User: The target is glutaredoxin from Pseudodesulfovibrio.

Target sequence: MAEVVIYGKPACPHTQKALNAYPEAEFRDVLASSQFLEESLHFSGGQRRIPVILKNGEPSIGFNGGS

Starting minibinder: SEEEEEDFESDSADNTEKNVTKSLKDFALEAAKKQGKEKEAKELVEKFEKAVKEKGWKKAGLELLDALEEAGIDISKRKSWVRSLRKFLRS

Folding the sequences together gives this model.
């Protein structure tokens, strides 16, 4: 089980920034899987935004390198 | 910093080429840096930029990923992202 899961798009620069910060994170492509899209919406509370970053089960939306 | 995410439905093509080409260049240089092959990756990135102009960014992107592997630059650390990106570039 990965400690960090990142939902995003492969072409998204913010998704890439998140993957750089968590190199061992499990990447879930929301364009490739309707299940991953539904999971990302569940964790974001229905927001249609990426990346959604799940750290030890705790969701956050977007990557902020400052916090 | 509130701009560190994007709407996932903004997969329209207006910024897609810019985002993908930047992501590919950053990925190539990052992977190569960890392996002491940054010079090789810079040469491949230059060829990639030329290929974007000549044959389009999607085909050029697929060629860059293949060239990184052929140059011995290990991209397995982000293999699920690479697989997803190849699928996107083929679409």

Every structure and binding effect here is a computational prediction, not a measurement.

Does the binder mutant E6L+F88M retain less predicted affinity than the starting design?

Advisor: No, it retains about the same, so the start remains the incumbent, the design to build on. Loop residue E6 trades its salt bridge to target K9 for nonpolar contact with K9 and V30, and the pose shifts. In helix 4, F88 rests against target A11, whereas M88 only grazes it.

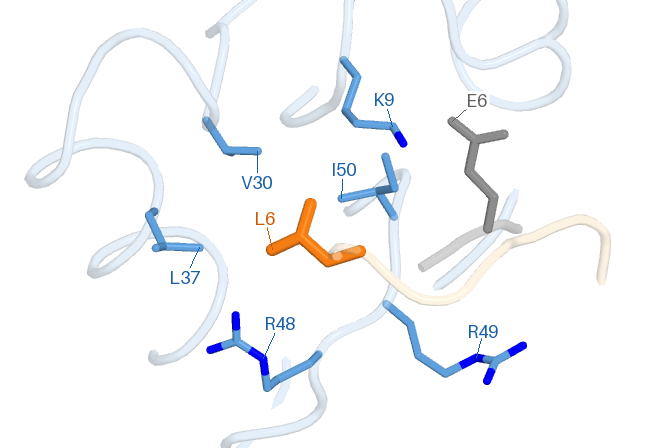
E6L near target K9, V30 and I50, with the old side chain gray, the new one orange and target residues blue. Throughout, dashed lines are the polar contacts of just the one model drawn; the text counts only contacts that most of the models share.

User: If we introduce E9V+D26I, should we expect improvement?

Advisor: No, expect a decline. Valine cannot form loop residue E9's salt bridge to target R48, while D26 in helix 1 has no steady contact to lose. No reliable pose emerges, so blaming the lost charge is an inference.

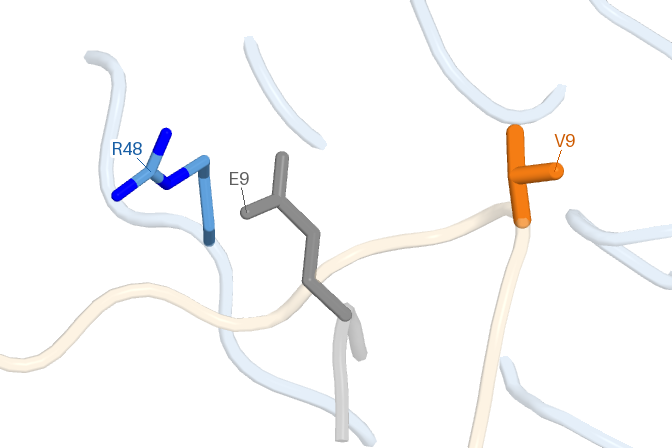
E9V beside target R48, laid onto the incumbent's pose.

User: Does D7Y+W81M match, exceed or fall short of the incumbent?

Advisor: Its predicted binding falls short, with no dependable pose. Loop residue D7 only brushes the target, but W81 in helix 4 lies against target P10, L19 and F27 and hydrogen-bonds to P10's backbone. Methionine lacks that broad ring and its donor, a plausible cost.

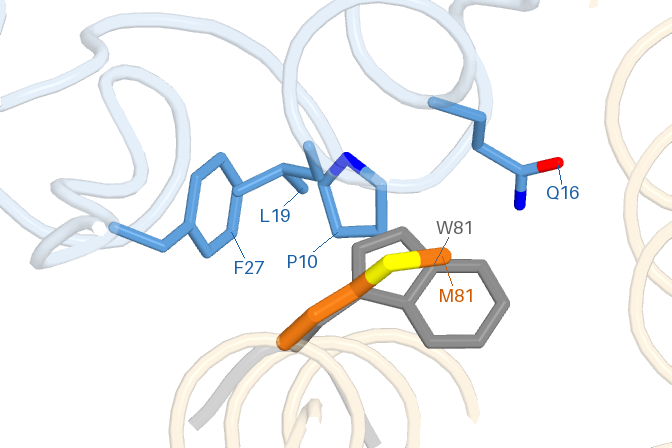
W81M among target P10, L19 and F27.

User: Does E4Q+F27I retain less predicted affinity?

Advisor: Yes, it retains less, and its placement is uncertain. Loop residue E4 pairs backbones with target F63, which glutamine could also do, and binder F27 in helix 1 has no steady target contact. The contacts leave this decline unexplained.

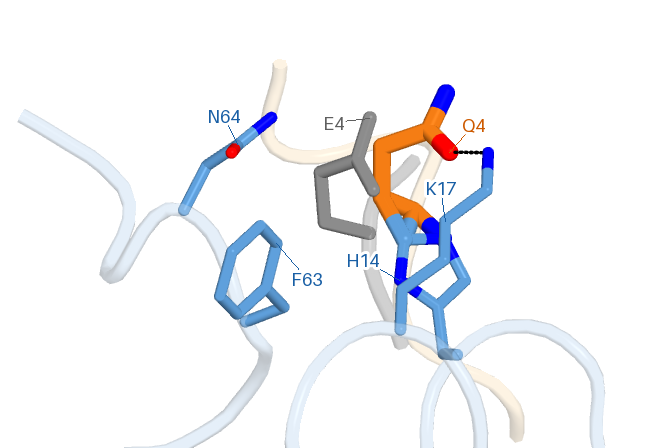
E4Q near target H14, K17 and F63.

User: Should we expect E9D+F88Y to help?

Advisor: No, expect no meaningful change. The shorter D9 keeps the salt bridge to target R48, and Y88 still meets target A11, so both substitutions preserve the local chemistry.

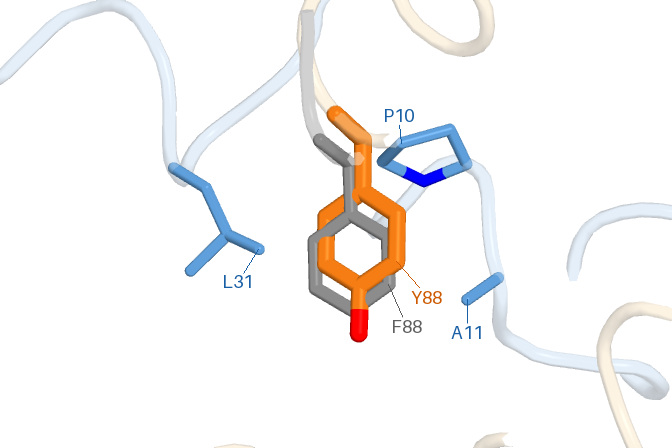
F88Y beside target P10, A11 and L31.

User: How does F8V+E9Q compare with the incumbent?

Advisor: It retains the predicted binding. Like F8, loop residue V8 touches target L37 and I50 and bonds through its backbone to target K9 and R48. Q9 stays against R48 without a salt bridge, suggesting that charge is dispensable here.

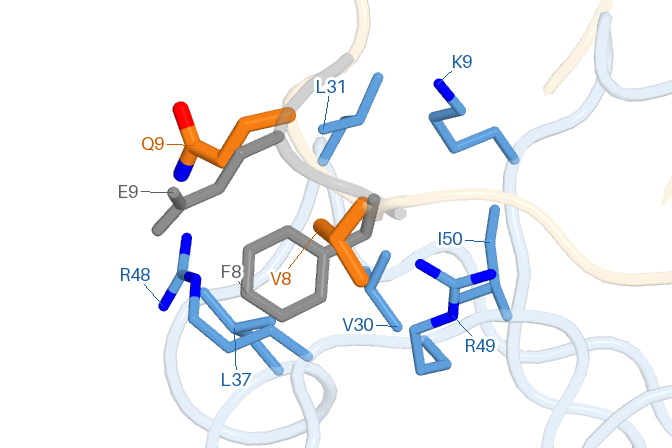
F8V+E9Q near target L37, R48 and I50.

User: Is predicted affinity lower for E5S+S10H+W81M?

Advisor: Yes, it is lower, and the pose is unresolved. Serine cannot reproduce loop residue E5's salt bridge to target R49, while S10 only skims target K9. W81M appears in another decline, which casts suspicion on it without isolating it.

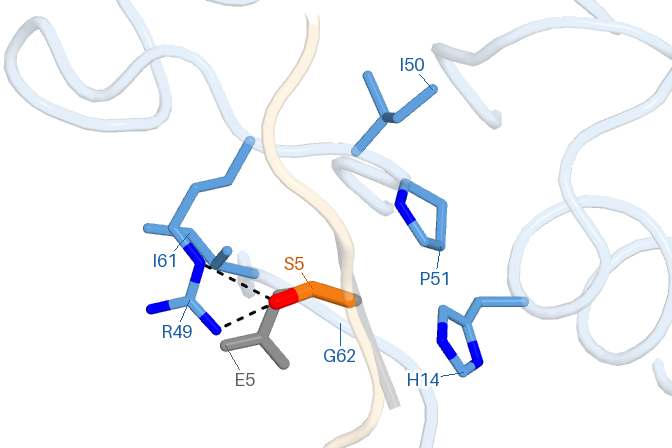
E5S near target R49 and I61.

User: Would F8M+F27L improve the binder?

Advisor: No, expect much the same binding. M8 keeps the backbone bonds and the contact with target L37 and I50, so an aromatic ring seems unnecessary. Binder L27 makes no steady target contact.

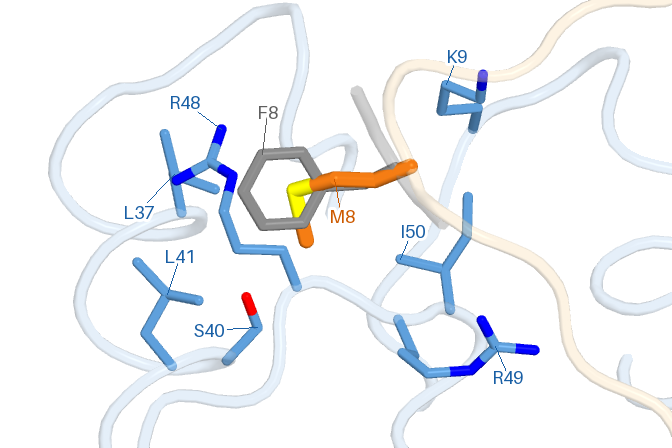
F8M among target L37, R48 and I50.

User: Where does N19W+F27S stand against the incumbent?

Advisor: It falls short in predicted binding and has no trustworthy pose. N19 in helix 1 sits against target P13. Tryptophan may crowd that spot, or serine at binder position 27 may weaken the fold.

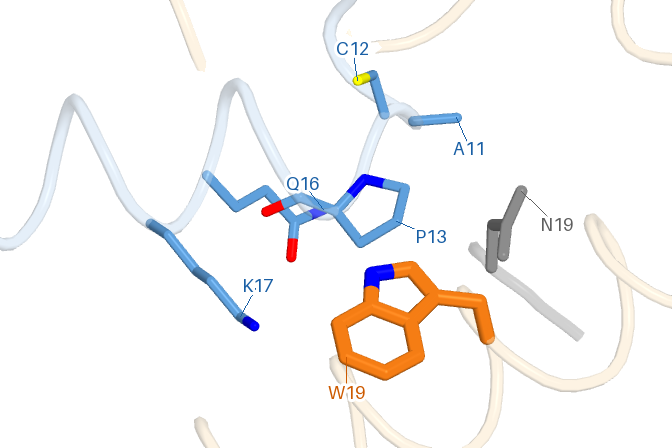
N19W near target A11, P13 and Q16.

User: Does D7E+S23V retain less predicted affinity?

Advisor: No, it holds far more and becomes the incumbent. In helix 1, S23 hydrogen-bonds to target Q16, whereas V23 nestles against target A11, P13 and Q16, bonding to Q16 through its backbone. Binder K22 also gains contact with target P13, and F88 with target L31. E7 remains peripheral, so valine's fit to this largely nonpolar patch is the likelier cause, though not an isolated one.

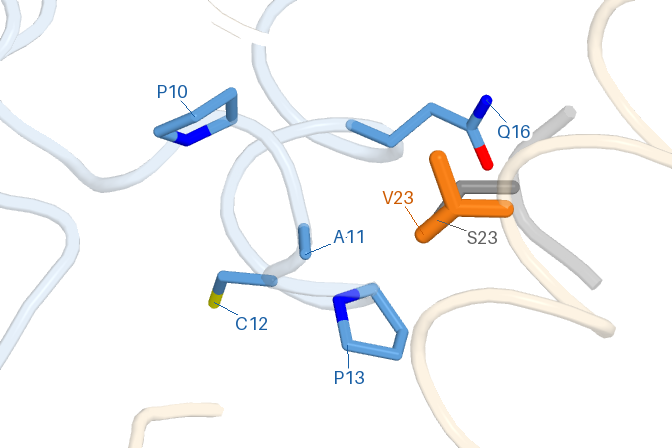
S23V beside target A11, P13 and Q16.

User: If we add E7D+N19L, should we expect improvement?

Advisor: No, expect a large decline, with no settled pose. E7D restores the starting residue at a marginal contact, while leucine replaces the polar amide beside target P13. Leucine may fit poorly, but either substitution could contribute.

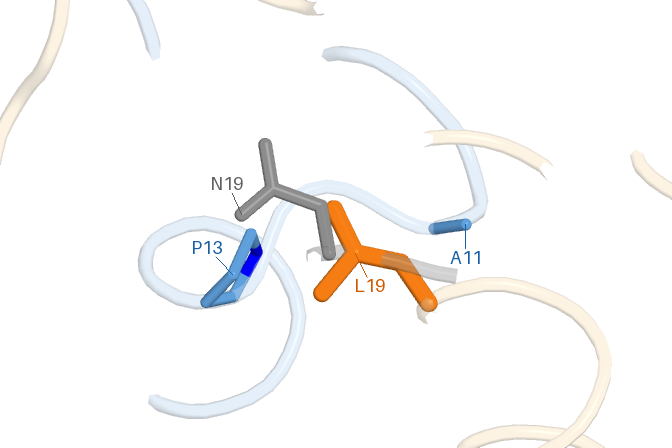
N19L near target A11 and P13.

User: Does E2G+E7G+F88Y match, beat or trail the incumbent?

Advisor: It trails in predicted binding, although the contacts hardly change. Y88 still meets target P10, A11 and L31. Since F88Y is tolerated alongside E9D, the glycines may be making the loop too flexible.

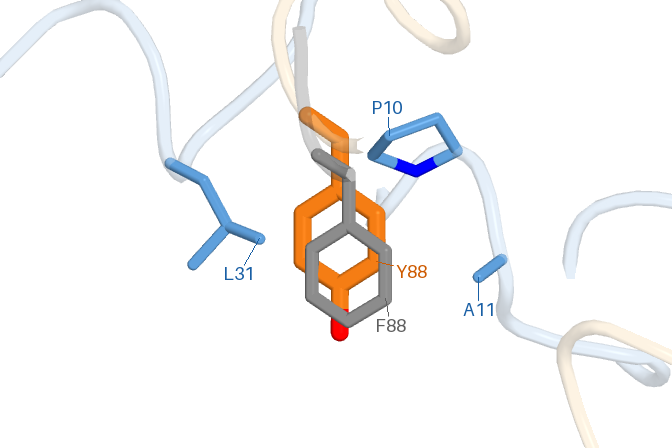
F88Y against target P10, A11 and L31.

User: Does E4D+F27D lose predicted affinity?

Advisor: Yes, a great deal, and it cannot be placed reliably. The incumbent's E4 forms a salt bridge to target K17, which aspartate may struggle to reach. Binder F27 only grazes target Q16, so a charge there might instead disturb the binder's fold.

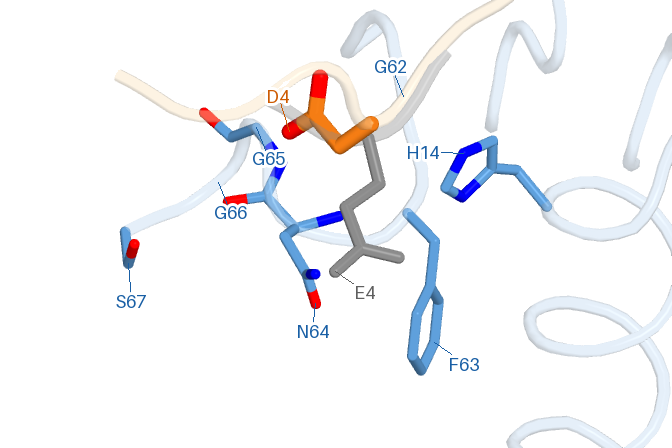
E4D near target H14, F63 and N64.

User: Should V23A+W57Y improve binding?

Advisor: No, expect a decline. A23 still touches target Q16 but loses A11 and P13, while position 57 in helix 3 has no steady target contact either way. This supports the inference that valine's extra bulk matters.

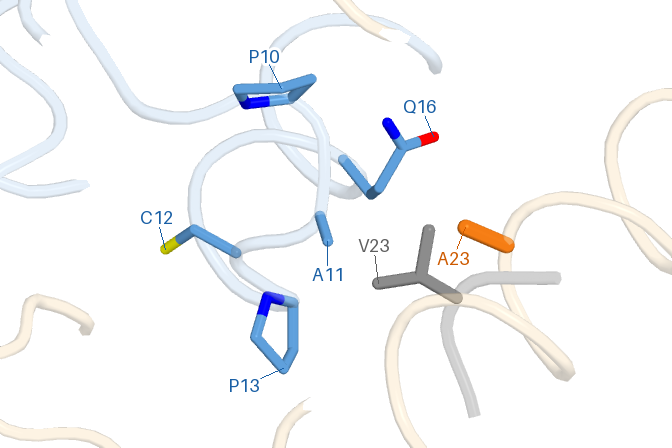
V23A beside target A11, P13 and Q16.

User: How does E7D+N19Y measure up?

Advisor: Its predicted binding falls far short, without a credible pose. Another bulky replacement for N19 suggests limited room beside target P13, though the accompanying E7D again prevents a clean attribution.

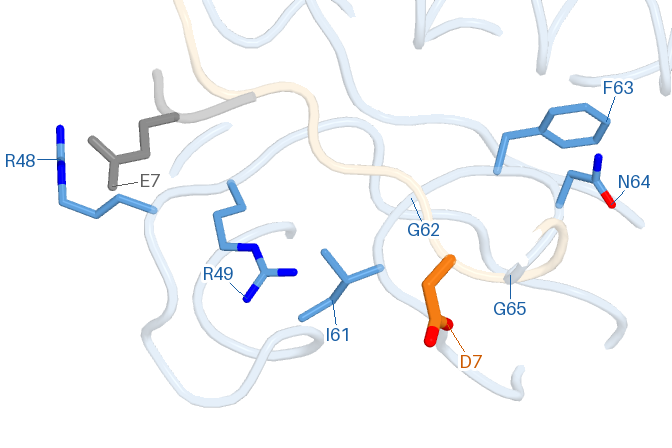
E7D near target R48 and R49, laid onto the incumbent's pose.

User: Does E2N+K22I retain less predicted affinity?

Advisor: No, it holds far more and becomes the incumbent. I22 in helix 1 keeps lysine's contact with target P13, and binder D26 gains hydrogen bonds to target Q16 and N20. A nonpolar side chain may suit the proline ring better. Loop position 2 still lacks steady contact, but its contribution cannot be excluded.

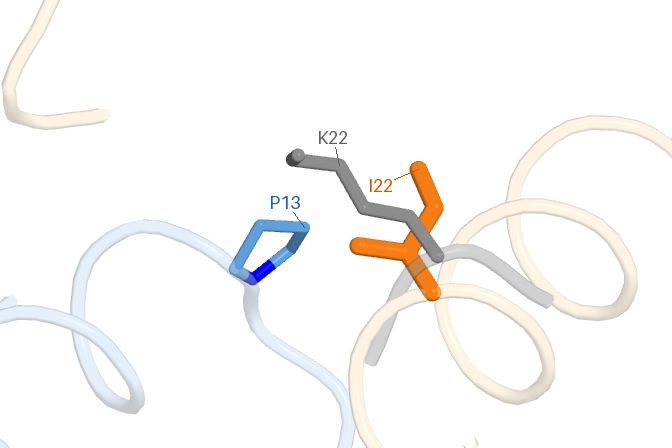
K22I beside target P13.

User: Should we expect a gain from N19S+K34E?

Advisor: No, expect a decline. S19 still touches target P13, and position 34 in helix 1 stays off the interface. Binder F8 loses contact with target L31, but the contacts offer no clear cause.

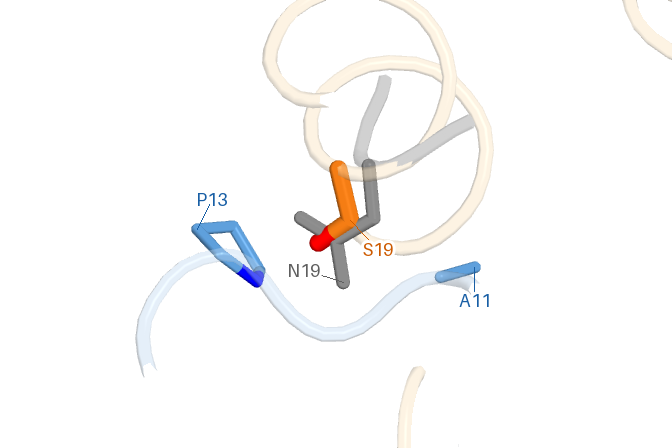
N19S near target A11 and P13.

User: Does E3T+R78V retain, exceed or fall short of the incumbent's binding?

Advisor: It is predicted to fall far short. Loop residue R78 hydrogen-bonds to target Q16 and N20 and lies along L19, whereas valine merely brushes target P23. T3 loses E3's backbone bond to target H14, and binder I22 separates from target P13. Arginine's reach and polar tip probably matter, though both substitutions remove contacts.

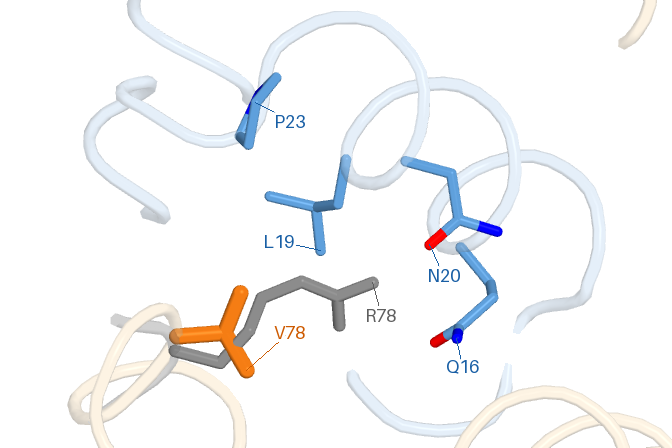
R78V near target Q16, L19, N20 and P23.

User: Is predicted affinity lower for E3N+A31M+L85M?

Advisor: No, it is higher, and this mutant becomes the incumbent. Loop residue N3 exchanges the bond to target H14 for one to the backbone of target I61. In helix 4, M85 keeps leucine's contact with target P10 and adds A11, while M31 in helix 1 makes no steady target contact. Either new interaction could underlie the gain.

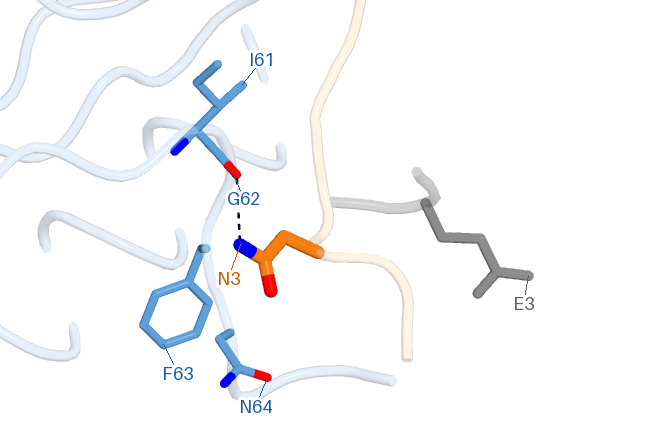
E3N near target I61 and G62, with the old binder laid onto the new pose.

User: Which design is best overall, and what does this target want?

Advisor: The best carries E2N+E3N+D7E+K22I+S23V+A31M+L85M and is predicted to bind far better than the start.

Its sequence: SNNEEEEFESDSADNTEKNVTIVLKDFALEMAKKQGKEKEAKELVEKFEKAVKEKGWKKAGLELLDALEEAGIDISKRKSWVRSMRKFLRS

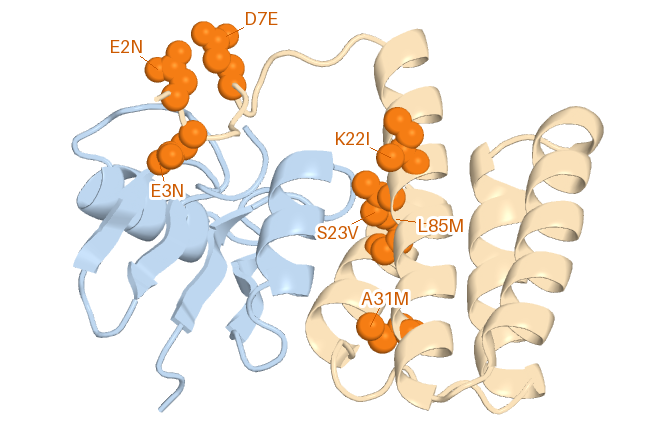
The final complex, with the target pale blue, the binder pale orange and side chains that differ from the start as orange spheres.

The predictions favor an acidic binder loop, with E4, E5 and E6 pairing with target K17, R49 and K9, respectively, and backbone bonds to target F63, I50 and R48. Position 8 accepts several nonpolar side chains, and position 9 tolerates aspartate or glutamine.

Over target P10, A11 and P13, they favor nonpolar binder residues: I22, V23, W81, M85 and F88. Polar partners border that patch, with binder D26 and R78 bonding to target N20, and S84 to target D29.

They disfavor replacing binder N19, especially with something bulky, shrinking V23, removing R78 or W81, adding loop glycines, or making binder F27 polar. Each of these cautions is inferred from substitutions made in combination.